# Substitutions in a minibinder against a SnoaL-like protein

The target, a bacterial SnoaL-like domain-containing protein: MLELVDGNDSRAVRNKDNILGFYDLVINQKKAEEYVPKFIAPGYIQHNPLIADGPVALAQFFGQINKERALARVVVHKIIALDDYVWAHVNFLNLFNDDPNDTGIAGVDIYKMDANGKAIEHWDTLQVVGDPQNSAPLIAPNIPRANANGMF

The starting minibinder, 71 residues long: QDSKRIKMIKRMYAELMEAIAAGKSREEIIEKTLDTMGMAGFYLQFNGSPDDQRKLREALAILQKTLDKFQ

The site combined a hydrophobic patch (Leu50, Ile51, Phe61, Ile65, Phe96, Ile105, Leu126 and Val128) with a polar border (Gln60, Gln64, Glu68, Arg69 and Asp98). The binder's second helix lay across the patch, while its first helix met the border. All structures and outcomes here were computational predictions, and none came from an assay.

1. The first mutant changed arginine 5 to asparagine in the first helix. The arginine had hydrogen-bonded to the target's Phe96 backbone, close to target Arg69. The substitution was predicted to be strongly beneficial, and the mutant became the running best. Asn5 kept the backbone bond and added one to Arg69, although binder Tyr43 lost its own bond to that residue. Replacing repulsion between positive charges with a hydrogen bond probably explained the gain.

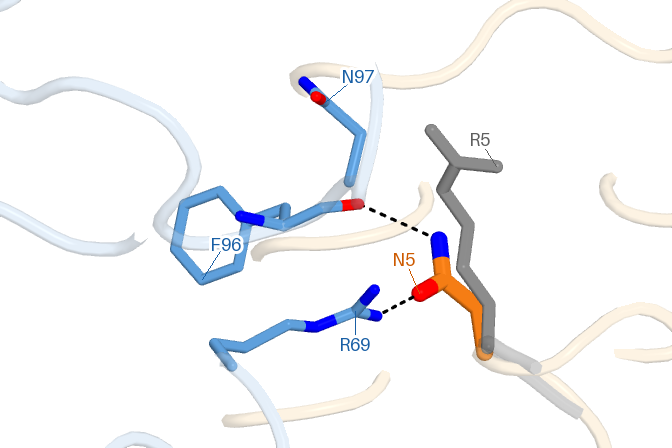
Arginine 5 to asparagine near target Arg69 and Phe96, with the old side chain gray, the new one orange and target residues blue. The close-ups each come from a single predicted structure, whose polar contacts are dashed; only those that persist from model to model count as bonds in the text.

2. Arginine 11 to tyrosine was paired with glycine 41 to valine. Arg11 had formed a salt bridge with target Glu68 and a hydrogen bond with Gln64, while Gly41 grazed target Leu50. The pair was expected to hurt badly. The binder could not be placed reliably, leaving a lost salt bridge and crowding by valine as possible but unseparated causes.

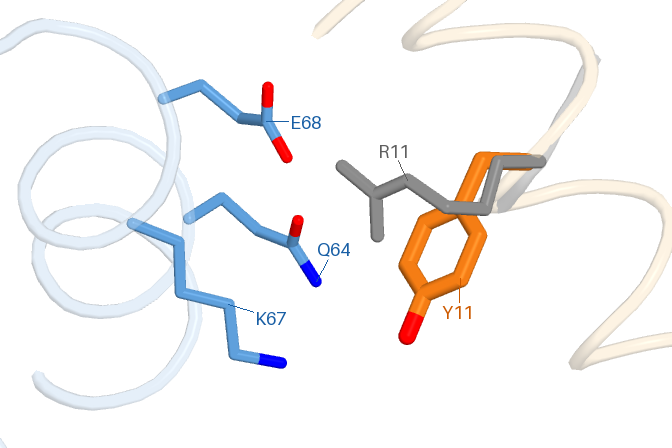
Arginine 11 to tyrosine, overlaid on the earlier pose beside target Gln64, Lys67 and Glu68.

3. In the second helix, aspartate 35 and tyrosine 43 both changed to leucine. Asp35 had only brushed target Ala57 and Gln60, and Tyr43 had rested against target Phe96. Predicted to be beneficial, both substitutions joined Asn5 in the running best. Leu35 settled against target Gln60 and Phe61, Leu43 stayed on Phe96, and binder Met39 gained contact with target Gln64 and Ile65. A hydrocarbon side chain plausibly suited the patch's edge better than a carboxylate, though neither substitution was tested alone.

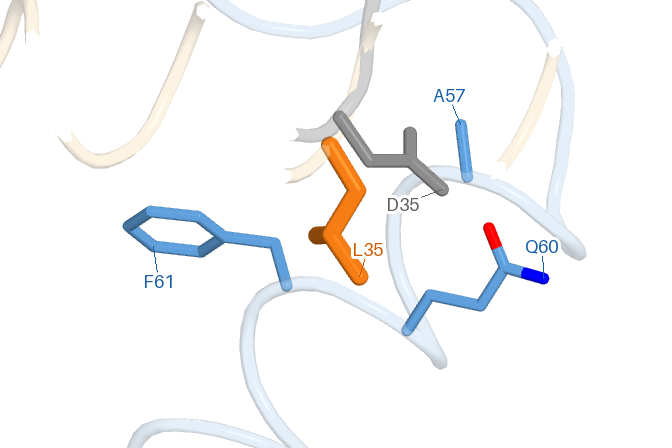
Aspartate 35 to leucine beside target Ala57, Gln60 and Phe61.

4. Lysine 4 to serine replaced a first-helix residue that formed a salt bridge with target Asp98. The change was predicted to be neutral and was not kept. Ser4 hardly reached target Arg69 and Asp98, suggesting that the bridge had offered little net benefit.

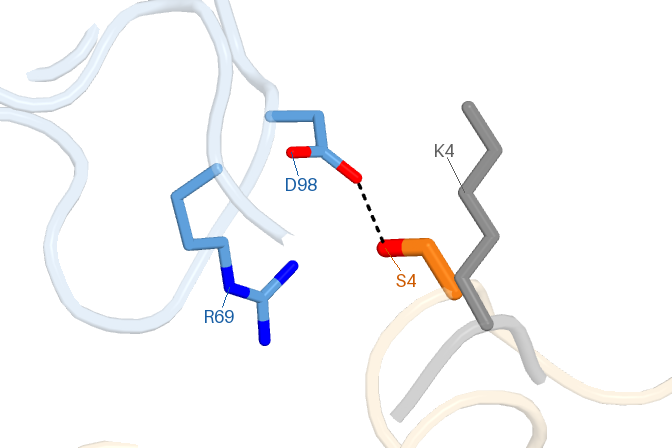
Lysine 4 to serine near target Arg69 and Asp98.

5. This mutant combined glutamate 15 to histidine with leucine 35 to lysine. Glu15 had skimmed target Lys67, whereas Leu35 sat against target Gln60 and Phe61. The combination was predicted to be strongly deleterious. His15 found no stable partner, and Lys35 lost Phe61, keeping only a faint contact with Gln60. Lost hydrophobic packing at position 35 was a likely cause, although the histidine may have contributed.

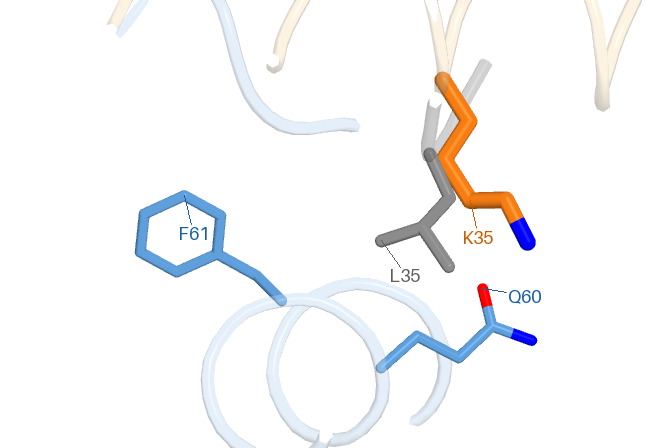
Leucine 35 to lysine beside target Gln60 and Phe61.

6. Glutamate 31 to tyrosine came with phenylalanine 46 to histidine, both in the second helix. Glu31 had lightly touched target Val56 and Gln60, while Phe46 nestled among target Phe96, Ile105, Leu126 and Val128. Together they were expected to hurt considerably. Tyr31 remained peripheral, and His46 lost Leu126 while keeping the other partners. The smaller, more polar ring may have matched this hydrophobic cluster poorly, but its effect was not isolated.

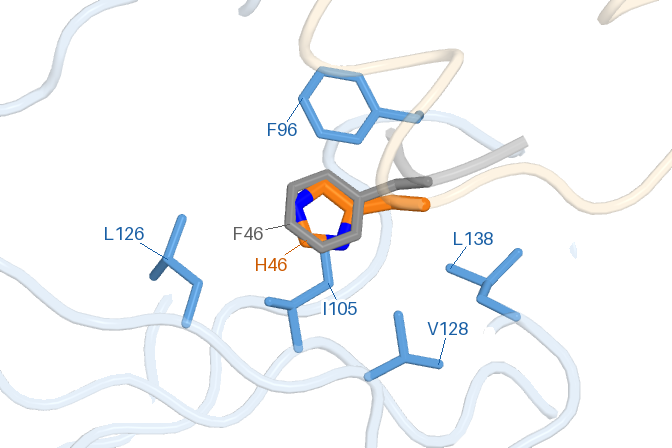
Phenylalanine 46 to histidine among target Phe96, Ile105, Leu126 and Val128.

7. Leucine 43 to valine shortened a side chain that leaned on target Phe96. The prediction was neutral, and leucine stayed. Val43 still reached Phe96, although binder Phe46 no longer did, so the position appeared to tolerate a smaller aliphatic residue.

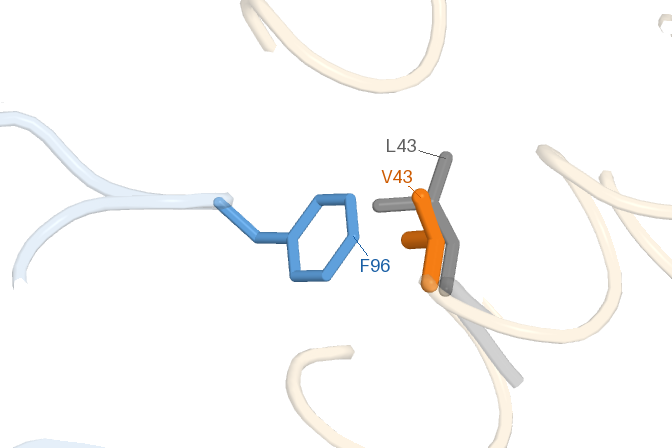
Leucine 43 to valine next to target Phe96.

8. Phenylalanine 42 to aspartate altered a second-helix residue in contact with target Asn48, Leu50, Ile51, Phe61 and Phe96. This was predicted to be strongly deleterious, and no dependable binding geometry emerged. A charge in such greasy surroundings would probably have had to shed water with little compensation.

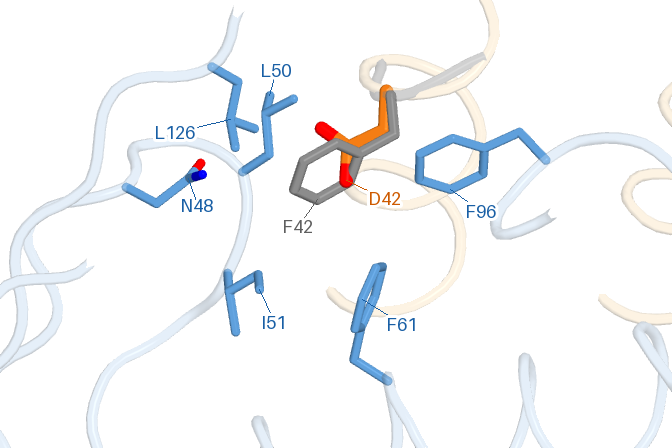
Phenylalanine 42 to aspartate, overlaid on the earlier pose among target Leu50, Ile51, Phe61 and Phe96.

9. Methionine 39 to glutamine changed the second helix where it met target Phe61, Gln64 and Ile65. The substitution was expected to hurt severely. Gln39 retained Phe61 and Gln64 and even hydrogen-bonded to the Phe61 backbone, but it lost Ile65. The new bond apparently could not repay the cost of putting an amide in place of a nonpolar side chain.

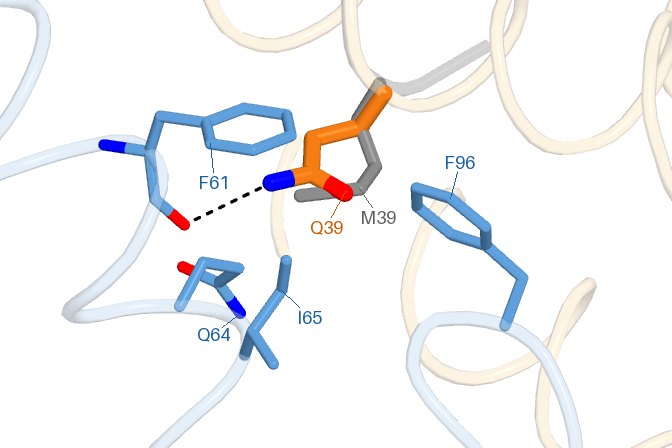
Methionine 39 to glutamine beside target Phe61, Gln64 and Ile65.

10. Phenylalanine 42 to tyrosine added a hydroxyl to the ring lying among target Asn48, Leu50, Ile51, Phe61 and Phe96. The predicted effect was strongly deleterious. Tyr42 kept the hydrophobic partners and hydrogen-bonded to Asn48, so the contacts did not explain the loss. The hydroxyl may have been costly to accommodate that deep in the site.

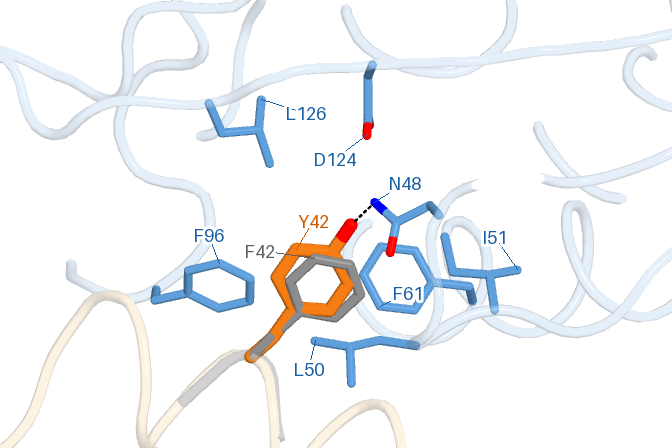
Phenylalanine 42 to tyrosine among target Asn48, Leu50, Phe61 and Phe96.

11. Phenylalanine 42 to asparagine was combined with glutamine 45 to leucine. Phe42 had occupied the hydrophobic patch, while Gln45 only grazed target Leu50 and Leu138. This mutant was expected to hurt. Asn42 lost target Asn48 and Ile51, and Leu45 merely brushed Leu50, which suggested thinner packing with nothing to replace it.

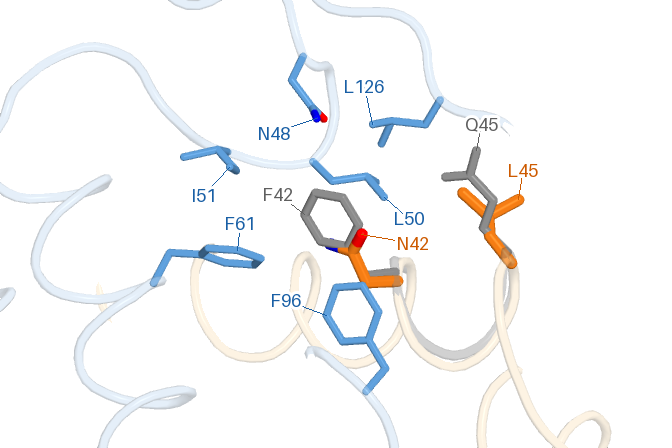
Phenylalanine 42 to asparagine and glutamine 45 to leucine near target Leu50, Ile51, Phe61 and Phe96.

12. Glutamate 31 to valine accompanied glycine 38 to tryptophan. Both original residues had made glancing contacts, Glu31 with target Val56 and Gln60, and Gly38 with target Leu50. The pair was predicted to be highly deleterious, and the modelled complex was too uncertain to interpret. One possibility was that tryptophan found no room between the second helix and the target.

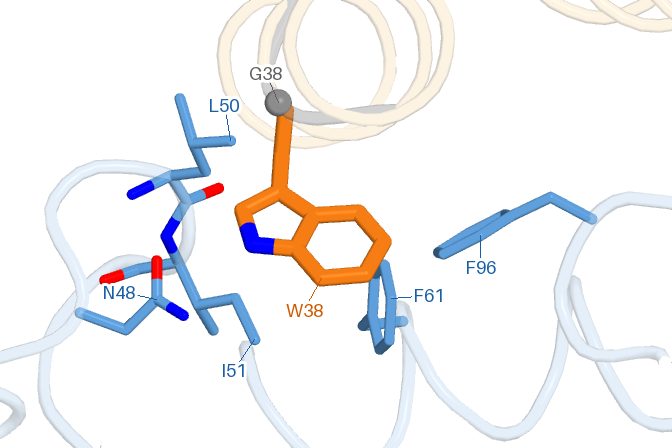
Glycine 38 to tryptophan, overlaid on the earlier pose near target Leu50, Ile51 and Phe61.

13. Asparagine 5 to aspartate was paired with phenylalanine 42 to serine. Asn5 had hydrogen-bonded to target Arg69 and the Phe96 backbone, and Phe42 had spanned the patch from target Leu50 to Phe96. The mutant was predicted to be neutral and was not carried forward. Asp5 formed a salt bridge with Arg69, Ser42 retained only Phe96, and binder Met39 now reached Phe96 too. The charge pair may have offset lost packing, or serine may simply have been tolerated.

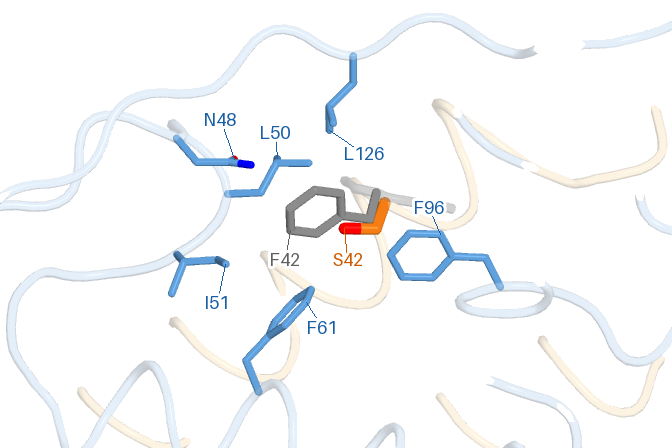
Phenylalanine 42 to serine among target Leu50, Ile51, Phe61 and Phe96.

14. Phenylalanine 42 to aspartate returned alongside phenylalanine 46 to arginine. The two rings had shared target Phe96 and covered much of the patch around it. The substitutions were expected to hurt greatly. No trustworthy arrangement of the complex was found, as with Asp42 alone, so the arginine's own effect remained unknown.

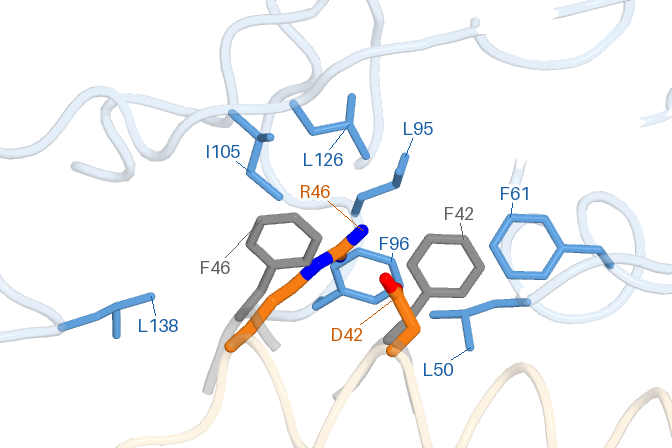
Phenylalanine 42 to aspartate and phenylalanine 46 to arginine, overlaid on the earlier pose near target Phe61, Phe96, Ile105 and Leu126.

15. Leucine 35 to tryptophan enlarged the side chain lying against target Gln60 and Phe61. It was predicted to be deleterious. Trp35 met Gln60 and Gln64 but missed Phe61, while binder Met12 lost target Gln64 and binder Met39 lost target Ile65. The bulky ring seemed to disturb its neighbours, implying that shape mattered as well as hydrophobicity.

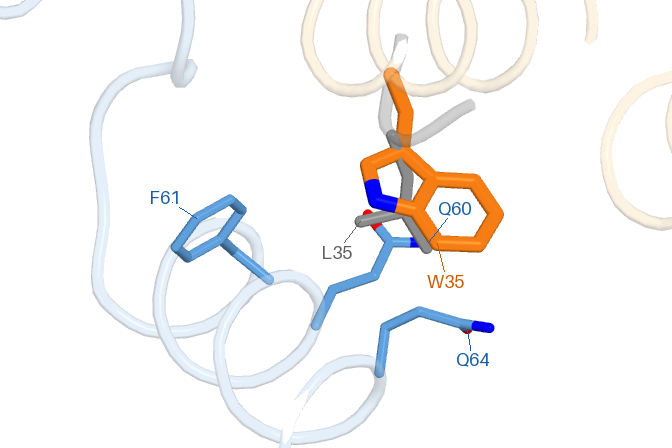
Leucine 35 to tryptophan beside target Gln60, Phe61 and Gln64.

16. Phenylalanine 42 to tryptophan came with asparagine 47 to glycine. Phe42 had sat in the patch, and Asn47, in the loop after the second helix, had hydrogen-bonded to the target's Phe96 backbone. This pairing was expected to hurt. Trp42 traded target Asn48 for Leu126, and Gly47 made no lasting contact. Either the larger ring or a more flexible loop could have been responsible.

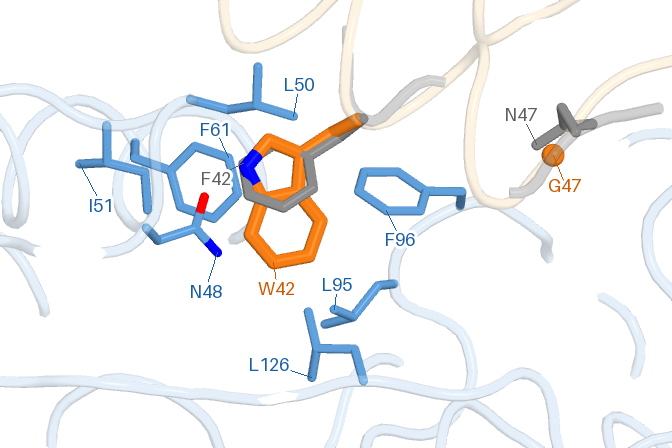
Phenylalanine 42 to tryptophan and asparagine 47 to glycine near target Asn48, Phe61, Phe96 and Leu126.

17. In the same binder loop, asparagine 47 to serine was combined with glycine 48 to asparagine. Asn47 had bonded to the target's Phe96 backbone, and Gly48 had skimmed target Leu138. The pair was expected to help and became the running best. Ser47 gave up that bond and lightly touched Leu138, while the binder's new Asn48 brushed target Pro137 and Leu138. Elsewhere, binder Lys4 added packing against target Asp98 but also came near the like-charged Arg69. These contacts did not clearly explain the gain.

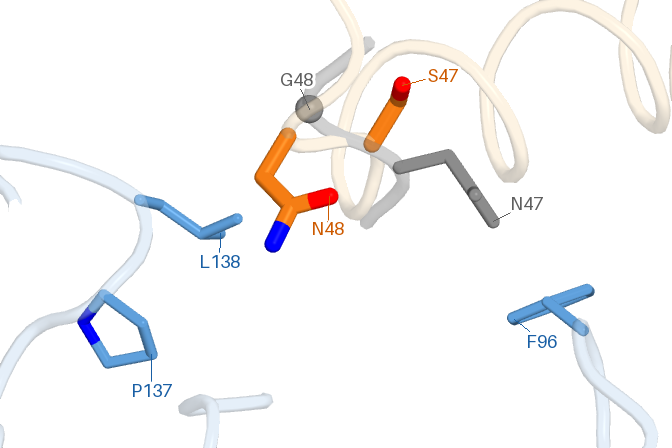
Asparagine 47 to serine and glycine 48 to asparagine near target Phe96, Pro137 and Leu138.

The best design overall was mutant 17, which carried Asn5, Leu35, Leu43, Ser47 and Asn48. It was predicted to be far better than the start, with a confidently modelled interface.

Its sequence: QDSKNIKMIKRMYAELMEAIAAGKSREEIIEKTLLTMGMAGFLLQFSNSPDDQRKLREALAILQKTLDKFQ

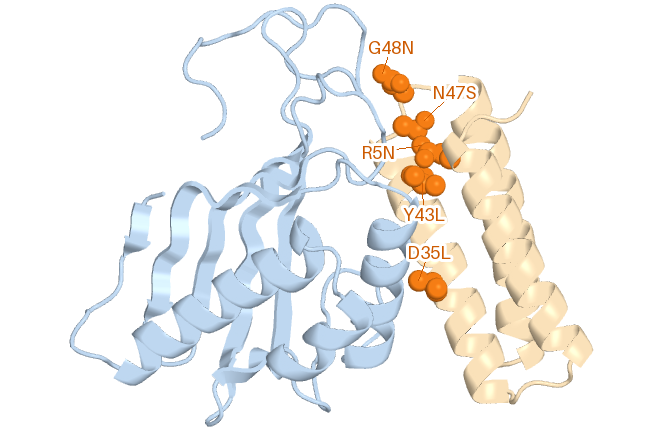
The final complex, with the target pale blue, the binder pale orange and side chains that differ from the start as orange spheres.

Against this target, the predictions favored a hydrophobic face on the binder's second helix: Leu35 and Met39 against target Phe61, Phe42 among target Leu50, Ile51, Phe61 and Phe96, and Phe46 reaching target Ile105, Leu126 and Val128. Position 43 accepted leucine or valine. On the first helix, they favored a hydrogen-bonding partner for target Arg69 at position 5, with aspartate a possible alternative to asparagine. Binder Arg11 retained its salt bridge to target Glu68, whereas Lys4 was dispensable. In the binder's loop, Ser47 and Asn48 were preferred as a pair.

The predictions disfavored arginine at binder position 5, tryptophan at 35, glutamine at 39, and aspartate or tyrosine at 42. Phe42 was replaced without a predicted loss only by serine, in company with Asp5. Paired substitutions also cautioned, less directly, against charge at 35, polar residues at 46 and added bulk at glycines 38 and 41. Within the hydrophobic patch, a well-fitting nonpolar side chain was favored over a similar one offering an extra hydrogen bond.